Interface mutations in a nanobody against a Cupriavidus DUF2188 protein

The target was a DUF2188 domain-containing protein from Cupriavidus.

Target sequence: MPIKSIEIILTRDAQWALEYDPDNPGPVYPSRDAAIAAGLQLAMTHDAVLTIHGINDKSDAFDFRELHTPLLH

Starting nanobody, numbered sequentially along the chain: EVQLVESGGGLVQAGGSLRLSCAASGFTSDFILSGWYRQAPGKQRVVVASINYDGSTNYPDSVKGRFTISRDNAKNTVYLQMNSLKPEDTAVYYCAKFQVVGDSLYLHWGQGTQVTVSS

A model of the two together, with the target as the first chain:
């Protein structure tokens, strides 16, 4: 299944999960920075959208498909 | 403000080598991942190397074994060693660095450095 969206979420066991395949559990990491680093490398490879979920239901998304256009700031 | 300055580009014959540098300044927190992108004329900008905060690296198959990303944290500099260069490696190479501040992810780019590989 092509990876189009990668979610970084805090699990109930206080780990950070990388979720991108609905049929399989993704890897878990002991810190948010570790999960973000892994998610970034995966999203870069697949031109995916990386969504980082915050502790207070906040989220931020970074769309690697847009890196194919000229940099506009 | 964060500034990234690339250097080391130039003209080289096929089979040759170049080492690009990306020096960072003006940052207040460490970068979680650094990488090199390239953009050839008329093509999309694509990643050719990345290195995360723990030193793990990633490369696409087109450059694997020929390109090596590394860093020197004391100099706040990331390098791209390019060996066995081919004409298809001709492009503007951009340094990119990702930074997490609070719940937000920020991407910083350098101005780019031209690499031209002649046959």
């Amino acid at each position: 299944m092509p990876i189009k969206s990668i979610e970084i979420i805090l699990t109930r066991d206080a780990q950070w999960a990388l979720e991108y395949d609905p049929d399989n559990p993704g890897p878990v990491y002991p810190s948010r920075d570790a999960a973000i680093a892994a998610g970034l490398q995966l999203a870069m490879t697949h031109d995916a959208v990386l969504t980082i979920h915050g502790i207070n239901d906040k989220s931020d998304a970074f769309d690697f498909r847009e890196l194919h256009t000229p940099l506009l700031h | 403000e964060v500034q990234l300055v690339e250097s080391g580009g130039g003209l080289v014959q096929a089979g040759g080598s170049l080492r690009l540098s990306c020096a960072a300044s003006g940052f207040t927190s460490d970068f979680i991942l650094s990488g090199w992108y390239r953009q050839a004329p008329g093509k999309q900008r694509v990643v050719v190397a990345s290195i995360n905060y723990d030193g793990s690296t990633n490369y696409p198959d087109s450059v694997k074994g020929r390109f090596t990303i590394s860093r020197d944290n004391a100099k706040n500099t990331v390098y791209l060693q390019m060996n066995s260069l081919k004409p298809e490696d001709t492009a503007v190479y951009y340094c990119a660095k990702f930074q997490v501040v609070g719940d937000s992810l920020y991407l910083h780019w350098g101005q780019g450095t031209q690499v031209t590989v002649s046959s």

All structures and changes in binding were computed by a model that assessed predicted interfaces, and none was measured.

Round 1 introduced S104→R in CDR3 of the binder, where the serine had only grazed target D60. The mutation was predicted to be neutral, and the starting sequence remained the working design. The arginine lay against D60 and formed a salt bridge with it, but the bridge between binder D103 and target R32 disappeared. One charge pair had apparently been traded for another.

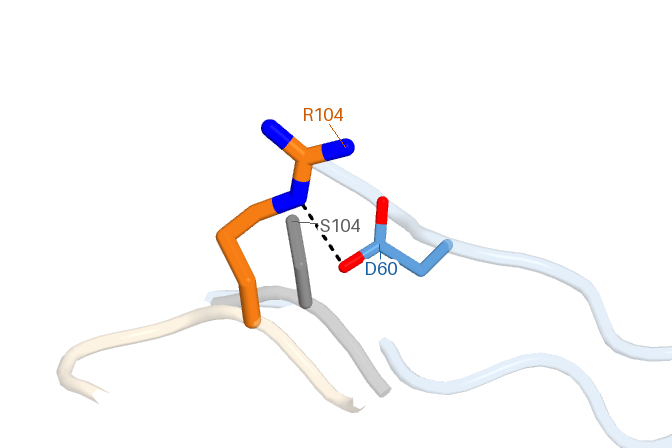
S104→R beside target D60, with the old side chain in gray, the new one in orange and target residues in blue. The close-ups each come from a single predicted structure, whose polar contacts are dashed; the text counts only contacts that most of the models share.

Round 2 made I32→L in CDR1, where the isoleucine had rested on the target helix at D33, I36 and L40. This variant ranked higher and became the working design. The leucine kept D33 and I36 and reached A37 in place of L40. Binder N52 gained hydrogen bonds to target Q41 and the A37 backbone, and binder R45 to the backbone of target L67, while binder S50 lost contact with target M44. Moving the side-chain branch outward may have let the nanobody settle more favorably.

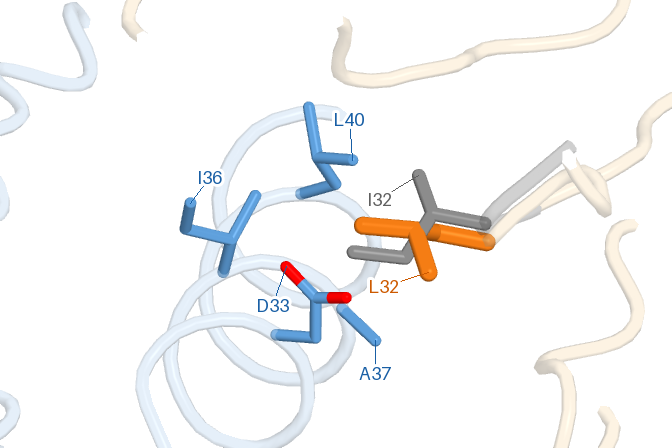
I32→L with target D33, I36, A37 and L40.

In round 3, F98→Y added a hydroxyl to a CDR3 ring that sat among target L40, M44, F62 and F64. The change was predicted to be strongly deleterious and was dropped. No reliable binding arrangement emerged. The ring's surroundings were nonpolar, so the hydroxyl probably lacked either room or a hydrogen-bond partner to compensate for its burial.

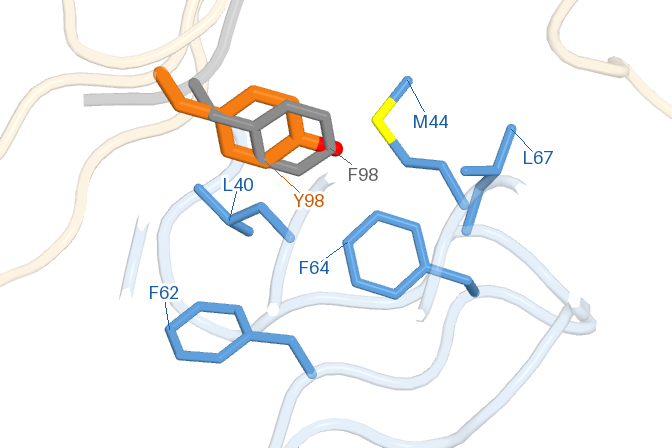
F98→Y with target L40, M44, F62, F64 and L67.

Round 4 replaced the same phenylalanine, in the same hydrophobic cluster, through F98→M. The variant ranked lower, and F98 stayed. Methionine still touched target L40 and F64 but missed M44 and F62, although binder S50 regained contact with M44. A flexible, nonpolar chain seemed chemically compatible with this patch while covering it less well than a broad ring.

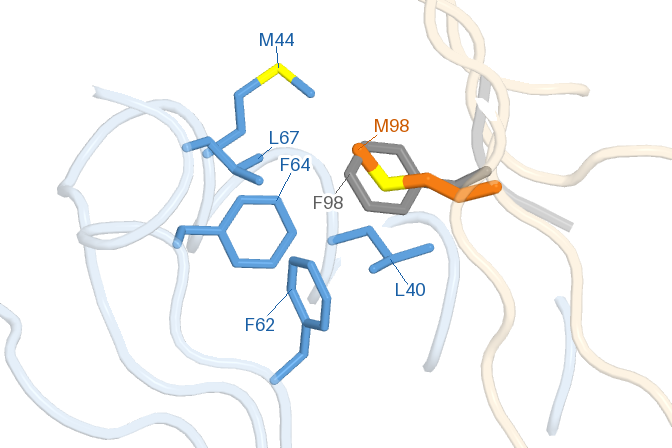
F98→M among target L40, M44, F62, F64 and L67.

Round 5 combined S50→M/T57→A in CDR2. The serine had hydrogen-bonded to target Q41, which the threonine only brushed. The pair was predicted to be very harmful and was not kept. The model could not place this variant with confidence. Replacing a small hydrogen-bonding residue with a long nonpolar one was a plausible cause, but the two mutations were not tested separately.

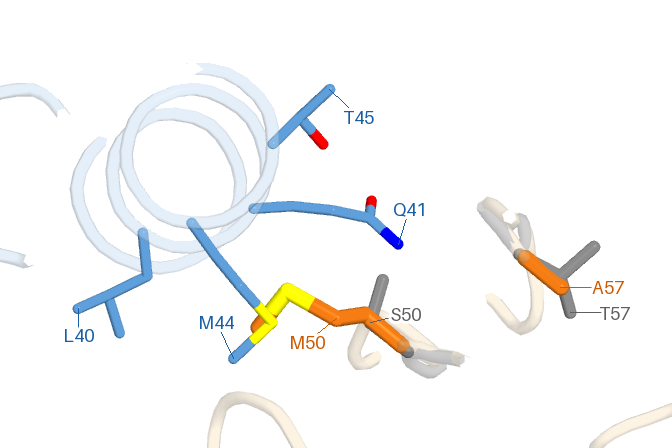
S50→M/T57→A laid onto the earlier design's pose, with target L40, Q41, M44 and T45.

Round 6 tested Y53→D in CDR2, where the tyrosine had covered target A34 and A37. It ranked far lower than the working design and was set aside. The complex was too uncertain to yield contacts. Alanines leave a shallow, nonpolar surface on a helix, which an aromatic ring can lie across and a short, charged aspartate probably could not.

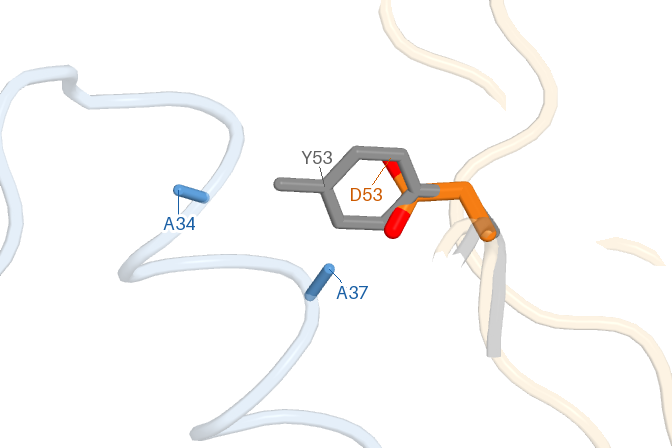
Y53→D superimposed on the earlier design's pose, with target A34 and A37.

Round 7 paired D30→S/N58→Y. D30, in CDR1, had no consistent contact with the target, whereas N58, in CDR2, lay against target Q41. The combination was predicted to be neutral, leaving the working design unchanged. The tyrosine touched both Q41 and target T45. Binder L32 and S50 picked up target L40 and M44, respectively, and binder S56 hydrogen-bonded to Q41, but binder F98 lost M44. The added contacts brought no net predicted gain, perhaps because that loss offset them.

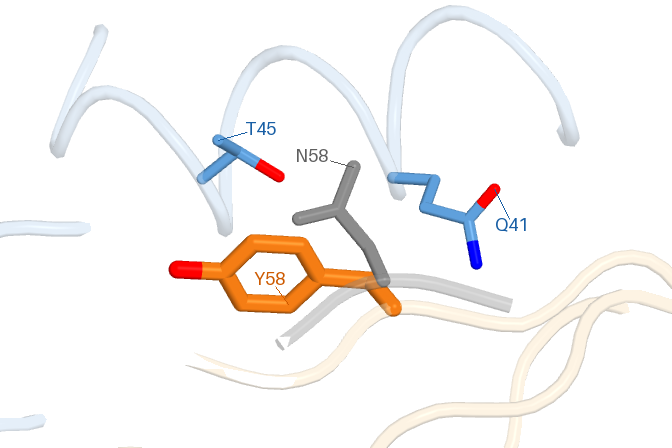
N58→Y with target Q41 and T45.

In round 8, L32→W/L105→Y exchanged two binder leucines for aromatic residues. L32 had contacted target D33, I36 and A37, and L105, in CDR3, had contacted target L40 and F62. The predicted effect was severely deleterious, so both leucines were retained. No dependable pose was found. Either larger side chain might have crowded a space that leucine already filled, and their effects could not be told apart.

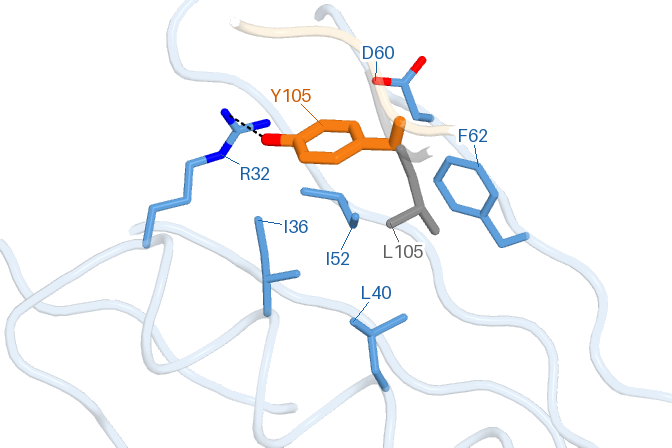
L105→Y with target R32, I36, L40, I52, D60 and F62.

Round 9 made L33→W in CDR1, at a leucine nestled against target L40, Q41 and M44. The variant ranked much lower and was discarded. Tryptophan kept L40 and M44 and exchanged Q41 for A37, and the nanobody shifted on the target. Binder F98 and L105 reached target I36 and D60, respectively, but binder L32 lost A37, and the backbone of binder R45 lost its hydrogen bonds to target H68. The bulky indole appeared to fit only by displacing the binder, at a cost extending to the framework.

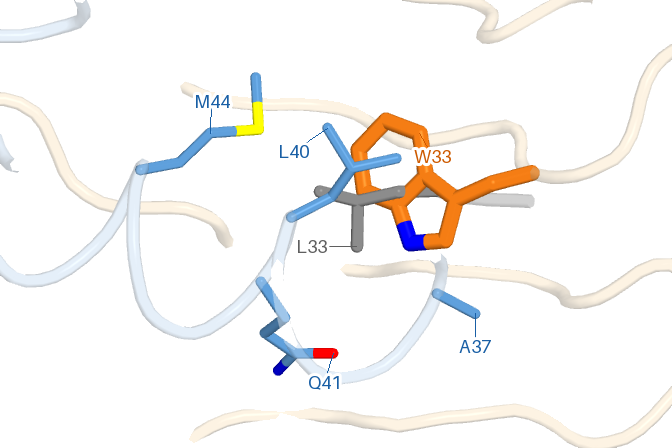
L33→W with target A37, L40, Q41 and M44.

Round 10 introduced D30→G/N58→H, again replacing the aspartate that had no stable target partner and the asparagine beside target Q41. The pair was predicted to be beneficial, and both mutations entered the working design. Histidine touched target T45 instead of Q41, while glycine made no lasting contact. Binder L32 traded target D33 for L40, binder F98 lost target M44, and binder D103 met target R32 through a backbone hydrogen bond instead of a salt bridge. These exchanges did not clearly explain the gain. Glycine might have eased the conformation of CDR1, but neither mutation was made alone.

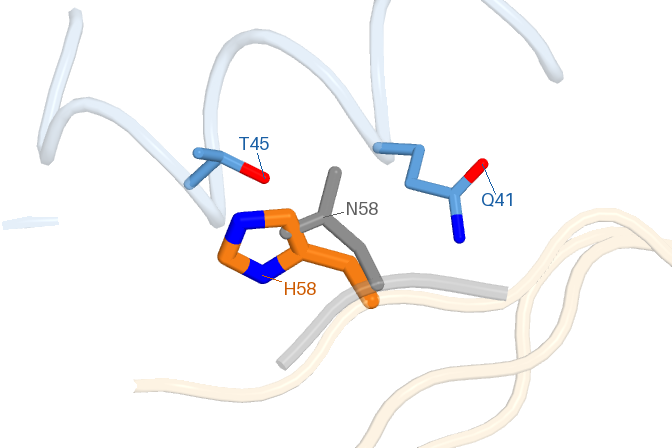
N58→H with target Q41 and T45.

Round 11 placed two histidines through L33→H/N52→H. The leucine had touched target L40, Q41 and M44, and the CDR2 asparagine had lain against target A37 and Q41, hydrogen-bonding to Q41 and the A37 backbone. This variant ranked far lower and was not carried forward. Its position on the target was unresolved. A polar ring may have suited the largely nonpolar surroundings of position 33 poorly, or been too large at position 52, or both.

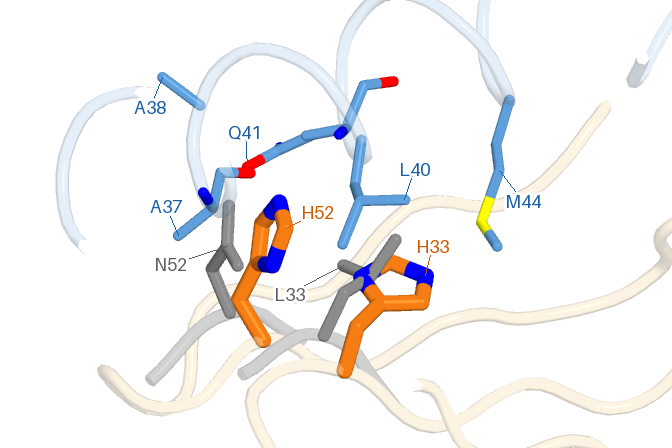
L33→H/N52→H with target A37, A38, L40, Q41 and M44.

Round 12 applied F98→Y to the updated working design, in which the phenylalanine contacted target L40, F62 and F64. As before, it was predicted to be highly harmful and was rejected. The model again found no convincing pose, suggesting that intolerance of the hydroxyl belonged to the site and did not depend on binder positions 30 and 58.

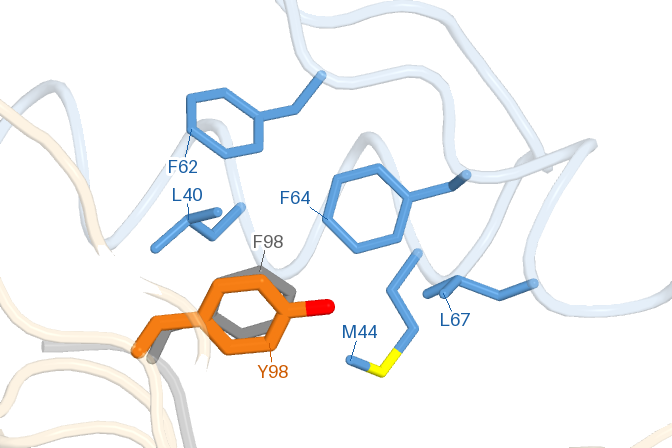
F98→Y alongside target L40, M44, F62, F64 and L67.

In round 13, H58→Y changed the binder ring that rested on target T45. The substitution was predicted to be harmless but offered no advantage, so H58 remained. Tyrosine kept the T45 contact, binder S50 gained target M44, and binder N52 no longer packed against target Q41. The two rings seemed interchangeable here, hinting that position 30 contributed to the difference between rounds 7 and 10.

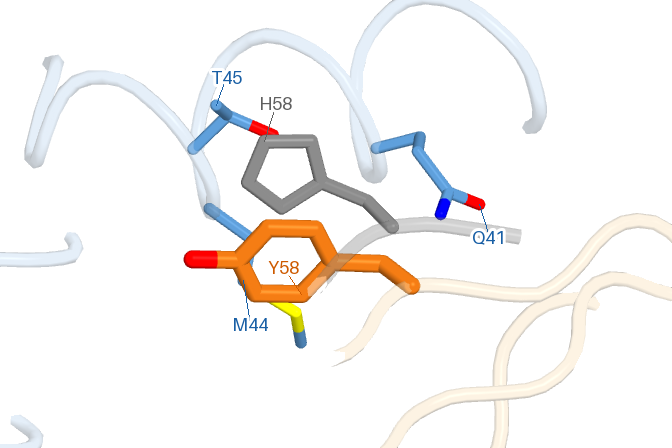
H58→Y with target Q41, M44 and T45.

Round 14 tested F98→D at the binder ring adjoining target L40, F62 and F64. The variant ranked far below the working design, which kept its phenylalanine. No trustworthy complex was obtained. Aspartate would both remove the ring's nonpolar surface and bring a charge into a hydrophobic cluster, a likely reason that it fared worse than methionine had.

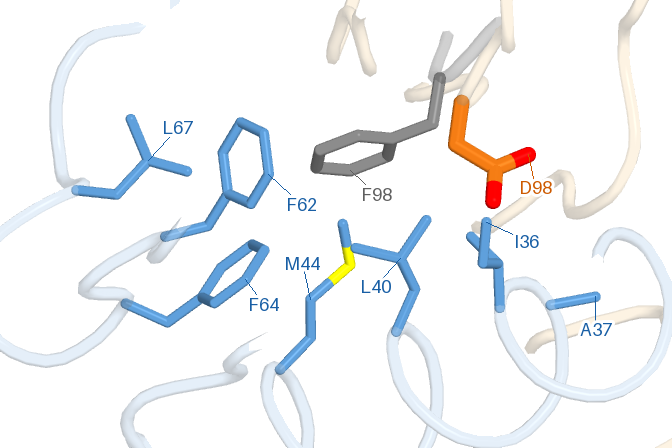
F98→D with target I36, A37, L40, M44, F62, F64 and L67.

Round 15 made N52→T, replacing the asparagine that had contacted and hydrogen-bonded to target A37 and Q41. The mutation was predicted to be helpful and was adopted. Threonine stayed against both residues without those hydrogen bonds. Its binder neighbor Y53 gained contact with target D33 and a hydrogen bond to the target A34 backbone. Binder L32 moved from target L40 back to D33, and the backbone of binder D103 lost its bond to target R32. The compact, branched side chain may have let CDR2 sit closer to the helix, outweighing the lost bonds.

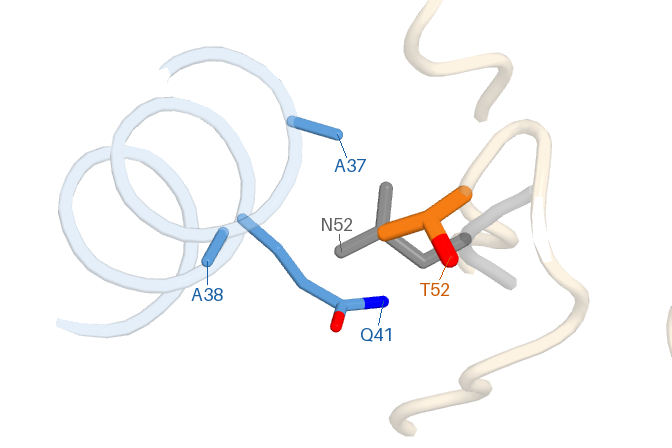
N52→T with target A37, A38 and Q41.

Round 16 combined G102→D/S104→R in CDR3. The glycine backbone had hydrogen-bonded to target R32, and the serine had no persistent target contact. Together they were predicted to be neutral, and neither was kept. Neither new residue engaged the target steadily, and the backbone bond at position 102 was gone. The added charges probably faced solvent, and that bond seemed to matter little.

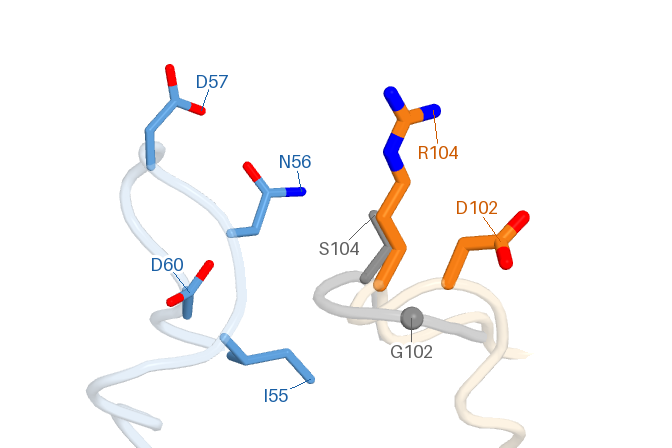
G102→D/S104→R with target I55, N56, D57 and D60.

The best design overall was the one from round 15, carrying D30→G/I32→L/N52→T/N58→H. It ranked far higher than the starting nanobody, and its interface was predicted with moderate confidence.

Final sequence: EVQLVESGGGLVQAGGSLRLSCAASGFTSGFLLSGWYRQAPGKQRVVVASITYDGSTHYPDSVKGRFTISRDNAKNTVYLQMNSLKPEDTAVYYCAKFQVVGDSLYLHWGQGTQVTVSS

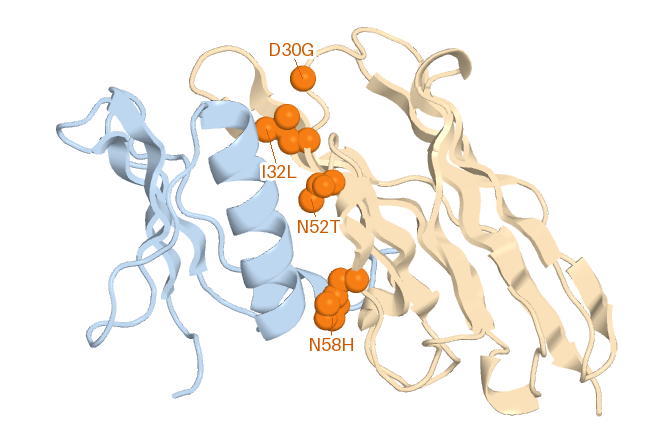
The whole final complex, with the target in pale blue, the binder in pale orange and side chains that differ from the start as orange spheres.

Taken together, the predictions favored a binder that covered the target's hydrophobic patch of L40, M44, F62, F64 and L67 with nonpolar side chains of closely matched size. Binder position 98 was central and preferred phenylalanine to every replacement tried. Leucines at binder positions 32 and 33 followed the target helix from D33 to M44. In CDR2, the favored residues were small and polar near target Q41, with serine at 50 and threonine at 52, alongside a tyrosine at 53 over target A34 and A37. With glycine at position 30, histidine and tyrosine served about equally at 58, next to target T45.

Binder framework residues Y37, Q44, R45, V47, Y94 and W109 extended the modelled interface across target M44, L67, H68 and L71. In CDR3, V100 and L107 added nonpolar contacts and D103 paired with target R32. None of these binder positions was varied, so their preferences remained untested.

The predictions argued against a hydroxyl or a negative charge at binder position 98, aspartate at 53 and tryptophan at 33. They also disfavored the larger residues tried at 32, 50, 52 and 105, although that evidence came only from paired mutations. Extra charges at 102 and 104 brought no predicted benefit. The model responded best to modest changes in shape along the target helix that left the hydrophobic center intact.